A phenylalanine flanked by other aromatic side chains marks the β-sheet face addressed here, on a DUF4177 domain-containing protein from Mycobacterium. The binder is a helical minibinder of 88 residues. All structures and outcomes are computational estimates based on predicted interfaces, and none has been measured.

Target sequence: MNNPSPGPGWWLASDGKWYPQQWEYTWDYREGDTAMDEMKLRADELGRLGWEMVGLDADHRGAFSVACFFKRPIAP

Starting binder sequence: LSKEDREFLAVVRKALDEAAPDPDDDPKIVAVRQATRDKIAIVGSKYLLKVQKAGELSPKQKAAFDKELDAIMNEAAKEIAELKKALQ

Folding the sequences together gives this model.
């Protein structure tokens, strides 16, 4: 009997069905002269907890600022 | 978090939930939904920056935000509809 994986990012449950990886999202915001350095440190910290960066935007008007969204897999 | 922050994030979270993949869908459809969620997060980062800098979105910025989200969701719906036809 064949029940092949649909591809990367799918997992086989005990019921015999394949399920896609579920994701959760979070975000952070930093501003000021050290905002990019702070965001890098935060992203490294989140990376050790399984988060990967999805979106990043920055603005140089006035105080420098950066906003970022992150995602990570949810264990089924 | 301010009220404006919570309202903004609720819109983003609702869009992410609406785009969430259904495990019973074809893997190609699931892939479209996952890519759509990443696009929502990218737009979320853009407008999060604006909310945080100004304390709120202006009415014009809110309309632009809603329009960008609608465009992402409509594109995904069209791609999914085409895939479902091809799978019949």
């Amino acid at each position: 009997m064949n029940n092949p994986s649909p591809g990367p990012g799918w997992w086989l449950a005990s019921d015999g069905k394949w399920y896609p990886q579920q994701w959760e999202y979070t975000w952070d915001y930093r501003e000021g002269d050290t905002a990019m350095d702070e965001m890098k440190l935060r992203a490294d910290e989140l990376g050790r907890l399984g988060w990967e960066m999805v979106g990043l935007d920055a603005d140089h008007r006035g105080a420098f600022s950066v906003a970022c969204f992150f995602k990570r897999p949810i264990a089924p | 978090l301010s009220k404006e922050d919570r309202e903004f994030l609720a819109v983003v979270r609702k869009a992410l939930d609406e785009a969430a993949p259904d495990p019973d869908d074809d893997p190609k459809i699931v892939a479209v939904r996952q890519a759509t969620r990443d696009k929502i997060a990218i737009v979320g980062s853009k407008y999060l920056l604006k909310v945080q800098k100004a304390g709120e979105l202006s009415p014009k910025q809110k309309a632009a935000f809603d329009k960008e989200l609608d465009a992402i969701m409509n594109e995904a719906a069209k791609e999914i509809a085409e895939l479902k036809k091809a799978l019949q």

In the starting model, binder helix 2 runs across the sheet from target W10, past Y25, V54 and that phenylalanine, F69, to D59. Helix 1 adds contacts with target Y25, W27 and F69. Each mutant is made from, and compared with, the current lead, which is the best binder so far.

A41N scores far below the starting design. Binder A41, in the middle of helix 2, rests its methyl group against target Y25, V54 and F69, whereas the asparagine mutant cannot be placed reliably on the target. A larger, polar amide probably fits poorly in this close, hydrophobic spot.

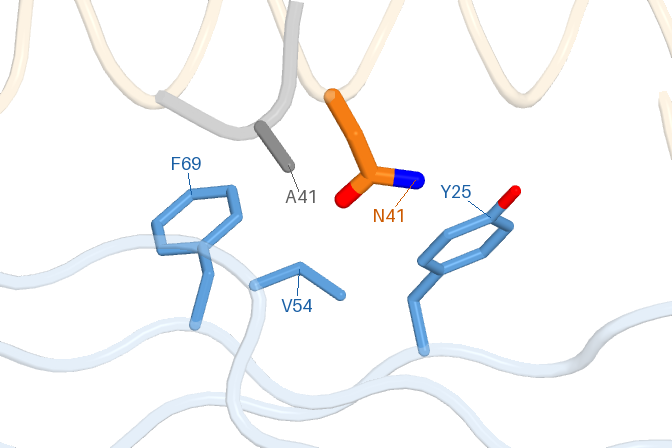
Binder edit A41N, with the old side chain in gray, the new one in orange and target Y25, V54 and F69 in blue. The close-ups each come from a single predicted structure, whose polar contacts are dashed; only those that persist from model to model count as bonds in the text.

With S45A, the modelled interface improves, and this mutant becomes the current lead. The helix 2 serine lies against target G55, while alanine also reaches L56 and C68, although binder P23 loses its contact with target P20. Removing the hydroxyl plausibly lets the helix settle on the sheet without burying a polar group.

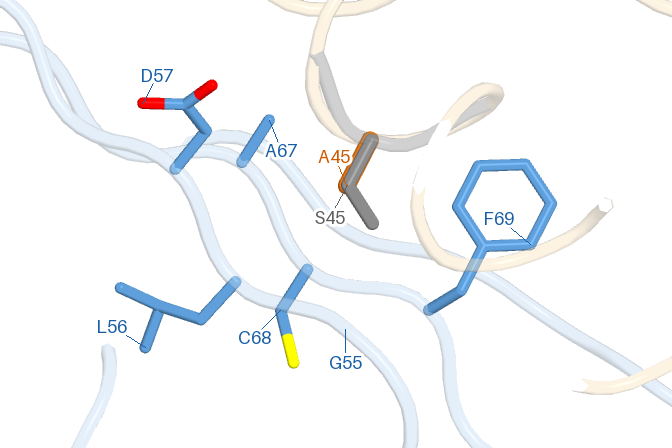
Binder edit S45A beside target G55, L56 and C68.

Q34H scores below the current lead. In this model the helix 2 glutamine rests against target W23, but histidine only grazes W23 and Q21, and binder I42 parts from target V54. Looser packing in this sequence context may account for the decline.

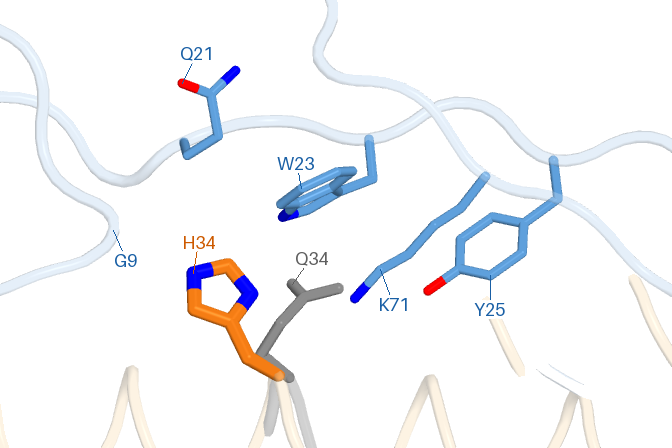
Binder edit Q34H with target Q21, W23 and Y25.

L1M, at the binder's N terminus, is inferior by the score. Leucine contacts target W27, whereas methionine finds no lasting partner, and the contact between binder I42 and target V54 is lost. Leucine's shape may suit the indole ring better than a flexible, unbranched chain does.

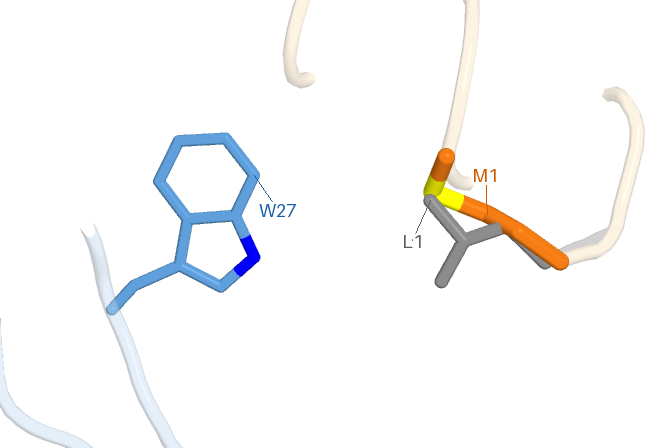
Binder edit L1M near target W27.

With D38N, the modelled interface deteriorates sharply. Binder D38, on helix 2, hydrogen-bonds to target Y25, lies against V54 and K71, and forms a salt bridge with K71. The mutant yields no dependable binding arrangement. Because asparagine is nearly the same size but neutral, the lost charge is the likely cause.

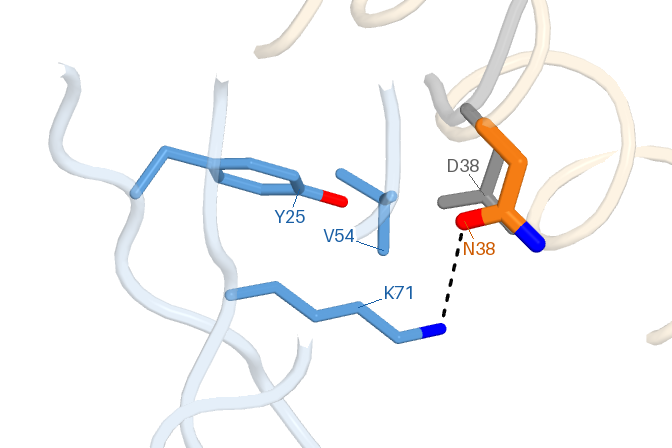
Binder edit D38N with target Y25, V54 and K71.

A41G scores far below the current lead. Glycine removes the methyl group that meets target Y25, V54 and F69, and the binder's placement becomes uncertain. Taken with the asparagine result, this suggests a need for a small nonpolar side chain, though glycine may also destabilize the helix.

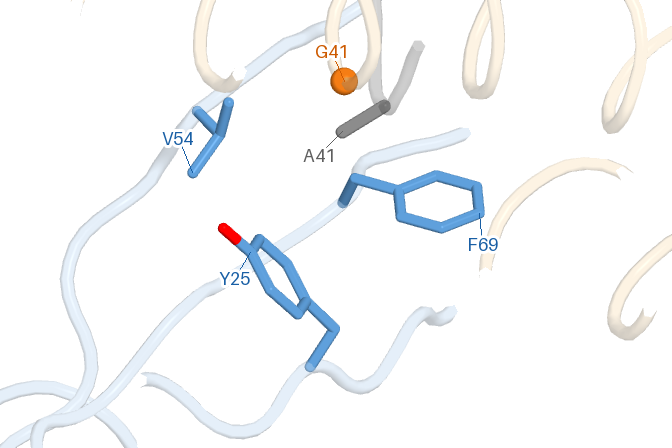
Binder edit A41G facing target Y25, V54 and F69.

R37Q is superior by the score and joins S45A in the current lead. The helix 2 arginine lies against target Y25, while glutamine only brushes W23 and Y25. Binder P21 gains a backbone hydrogen bond to target Q22, but binder D38 loses its bond to target Y25 and binder I42 leaves target V54. These mixed changes do not clearly explain the gain. Removing a long, positive side chain near target K71 may help.

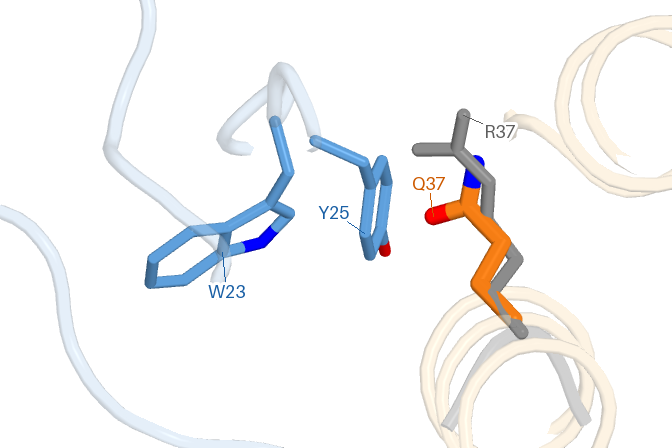
Binder edit R37Q beside target W23 and Y25.

Q37E scores below the new lead. Glutamate skims target W23 and Y25 just as glutamine does, but binder A41 loses contact with target F69. Since the two side chains have nearly the same shape, a neutral group seems preferable beside these aromatic rings.

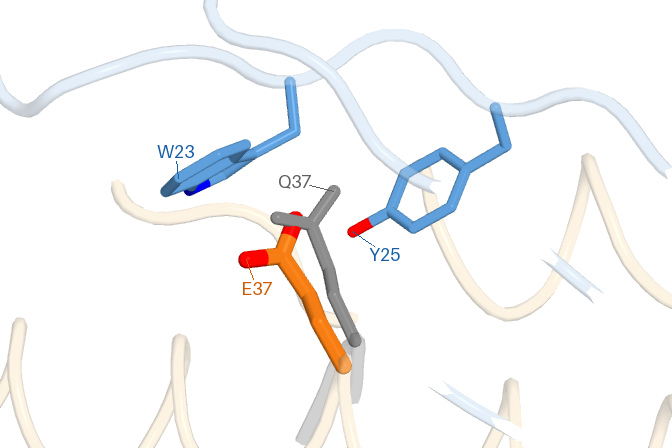
Binder edit Q37E beside target W23 and Y25.

D38W is far inferior by the score. The aspartate in the current lead touches target V54 and pairs with K71, while the tryptophan mutant has no trustworthy position on the target. Both replacements at this position remove the carboxylate, which supports a role for the salt bridge, and the indole may add crowding.

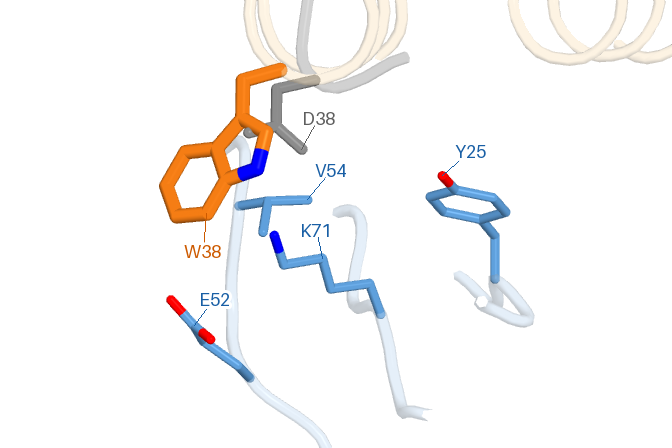
Binder edit D38W with target Y25, E52, V54 and K71.

L48A makes the modelled interface deteriorate severely. Binder L48, on helix 2, spans target W27, A67 and F69, but alanine reaches only W27. A new contact between binder Q52 and target W27 does not compensate. The short side chain probably leaves this hydrophobic patch underfilled.

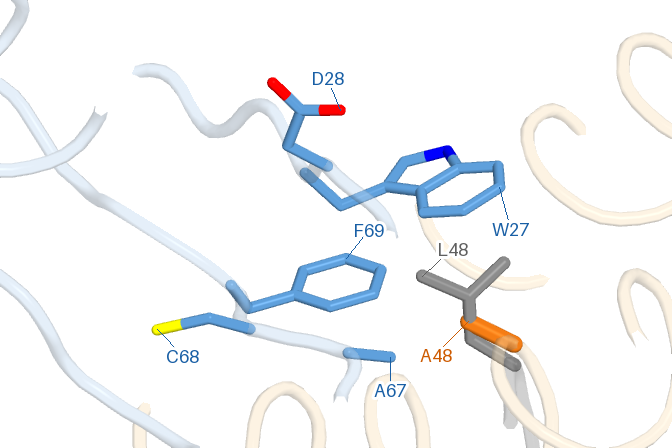
Binder edit L48A over target W27, A67 and F69.

The double mutant carrying L1I and L48I scores below the current lead. Binder I1 keeps only a marginal contact with target W27, and binder I48 retains target W27 and F69 but misses A67. Elsewhere, binder Q52 gains target W27, and binder D24 loses its salt bridge to target K17. The β-branched isoleucine may fit less well than leucine, but neither edit can be blamed separately.

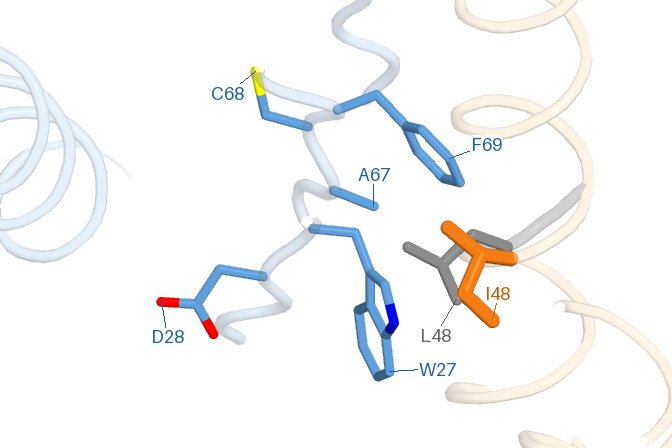
Binder edit L48I over target W27, A67 and F69.

V30W, early in helix 2, scores far below the current lead. Valine sits against target W10 and P20. Tryptophan keeps both, adds G9 and hydrogen-bonds to the backbone of target Q21. Binder Q34 meanwhile loses its own bond to that backbone and meets target W23. The large ring may displace its neighbour, so that added contacts bring no net benefit.

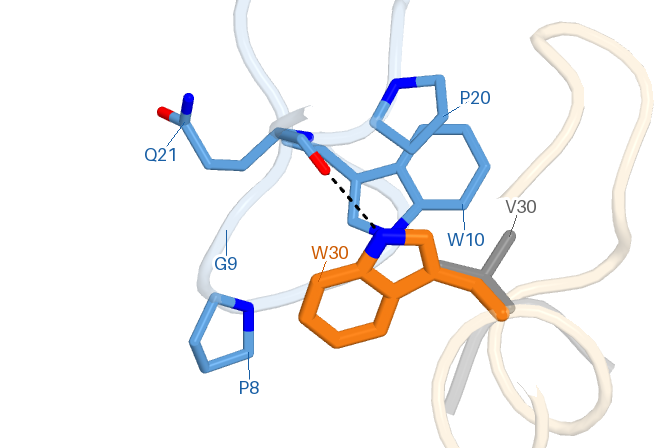
Binder edit V30W with target G9, W10, P20 and Q21.

With Q37Y, the modelled interface deteriorates greatly. Glutamine's light contact with target W23 and Y25 gives way to a complex that cannot be predicted with confidence. Aromatic neighbours do not guarantee useful stacking, and there may be too little room for a rigid ring.

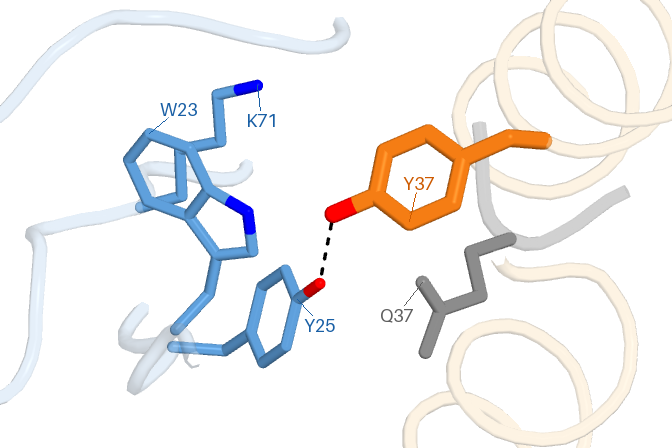
Binder edit Q37Y near target W23, Y25 and K71.

L49Y is far inferior by the score. Binder L49, late in helix 2, covers target Y29, D57 to D59 and S65 to A67. Tyrosine engages only D59, through packing and a hydrogen bond. Binder D24 also loses its salt bridge to target K17, and binder K53 its hydrogen bond to target S65. The ring is probably too bulky to lie against this part of the sheet.

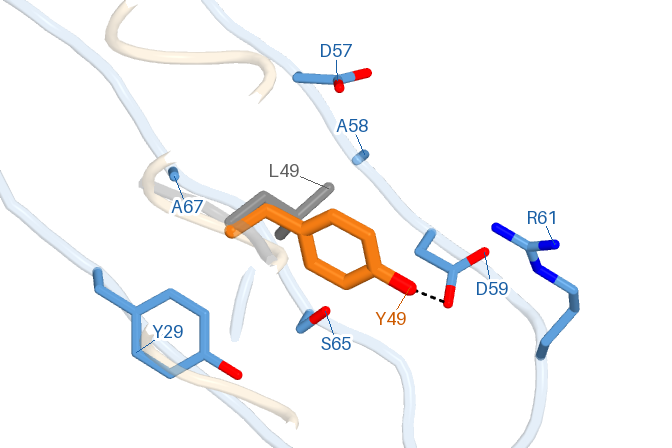
Binder edit L49Y with target Y29, D57, D59, S65 and A67.

Q34H, now made on a binder carrying R37Q, scores above the current lead and is carried forward. Here glutamine hydrogen-bonds to the backbones of target G9 and Q21. Histidine keeps the Q21 bond and nestles against both residues, while binder Q37 gains a hydrogen bond to target Y25. The same edit was unfavorable earlier, and the two backgrounds differ only at binder position 37, about one helical turn away. The value of histidine therefore appears to depend on that neighbour.

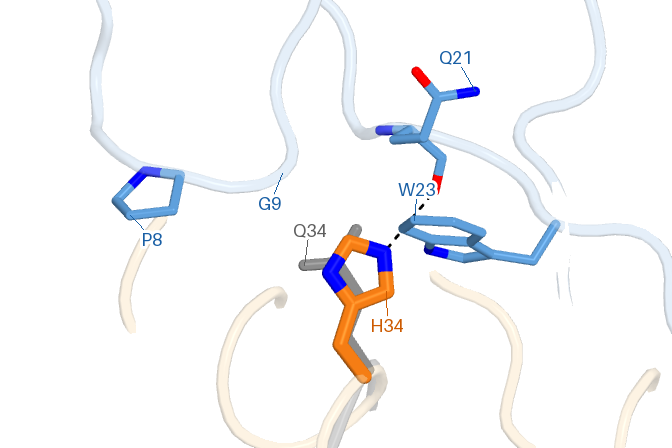
Binder edit Q34H with target P8, G9, Q21 and W23.

G44A scores about level with the current lead, which stays unchanged. Alanine turns the helix 2 glycine's glancing contact with target F69 into firmer packing, but binder Q37 loses its hydrogen bond to target Y25. The two effects may cancel.

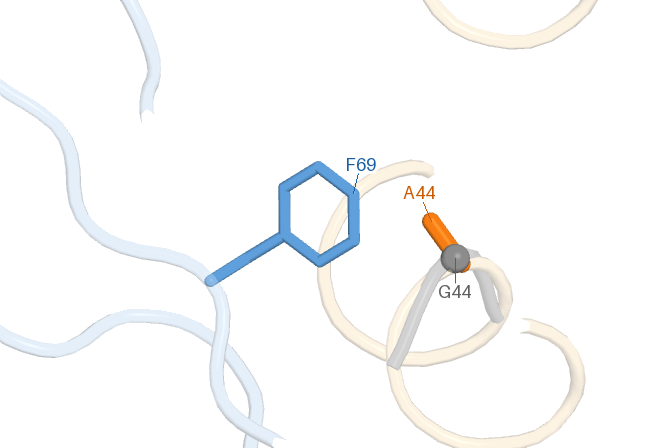
Binder edit G44A beside target F69.

A41H scores far below the current lead. Alanine here fits against target V54 and F69, and no reliable complex emerges with histidine. The imidazole ring probably exceeds the space between helix and sheet, consistent with the narrow tolerance already seen at this position.

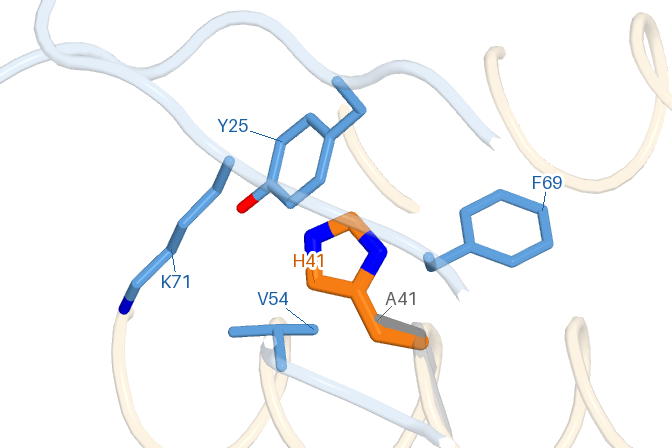
Binder edit A41H, laid onto the earlier design's pose, with target Y25, V54, F69 and K71.

With G44A and L49G together, the modelled interface improves, and both edits are kept. Binder A44 again rests on target F69, while binder G49 gives up leucine's broad footprint and only skims target Y29 and A67. Because G44A alone was neutral, the gain points to L49G, at least in the presence of A44. The lost contacts do not explain it. One possibility, consistent with the tyrosine result, is that less bulk lets this end of the helix sit more comfortably.

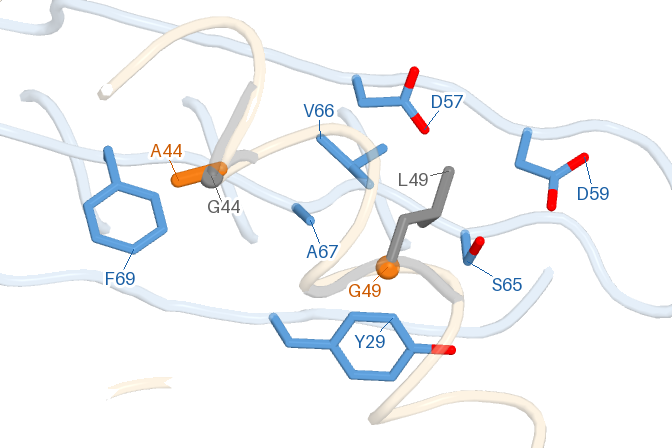
Binder edits L49G and G44A with target Y29, D57, D59, A67 and F69.

This last mutant is the best design overall. It carries Q34H, R37Q, G44A, S45A and L49G, scores far above the starting design, and has a confidently predicted interface.

Final binder sequence: LSKEDREFLAVVRKALDEAAPDPDDDPKIVAVRHATQDKIAIVAAKYLGKVQKAGELSPKQKAAFDKELDAIMNEAAKEIAELKKALQ

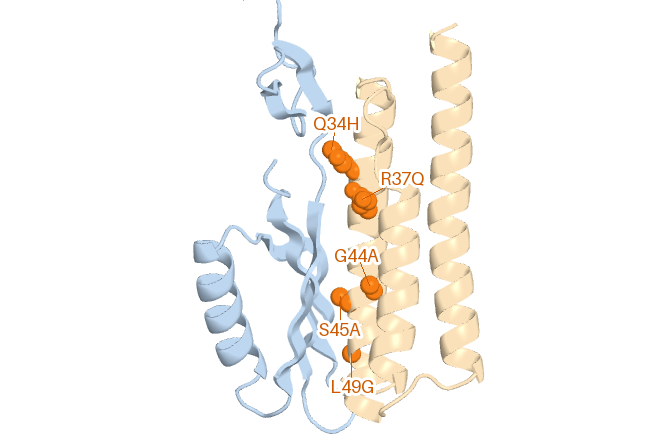
The whole final complex, with the target in pale blue, the binder in pale orange and the side chains that differ from the start as orange spheres.

The predictions favor a helix that presents small nonpolar side chains to the middle of the target sheet. That means alanine at binder position 41, against target V54, and at position 45, against target G55 and L56. On one side, binder D38 supplies a negative charge for target K71. On the other, binder L48 fills the patch formed by target W27, A67 and F69. Binder L1 on target W27 and the compact binder V30 on target W10 and P20 are also preferred over the alternatives tried.

Around this core, the predictions favor two pairings in the binder: a neutral glutamine at 37 with a histidine at 34 that bonds to the target Q21 backbone, and glycine at 49 with an alanine at 44 that meets target F69. Binder L9, V12 and L16 cover the target's aromatic residues and binder K53 pairs with target D59, although no mutant tests their importance. The changes to avoid for predicted binding are removing the charge at binder position 38, enlarging or shrinking the alanine at 41, shortening the leucine at 48, charging position 37, and placing large aromatic rings at 30, 37 or 49.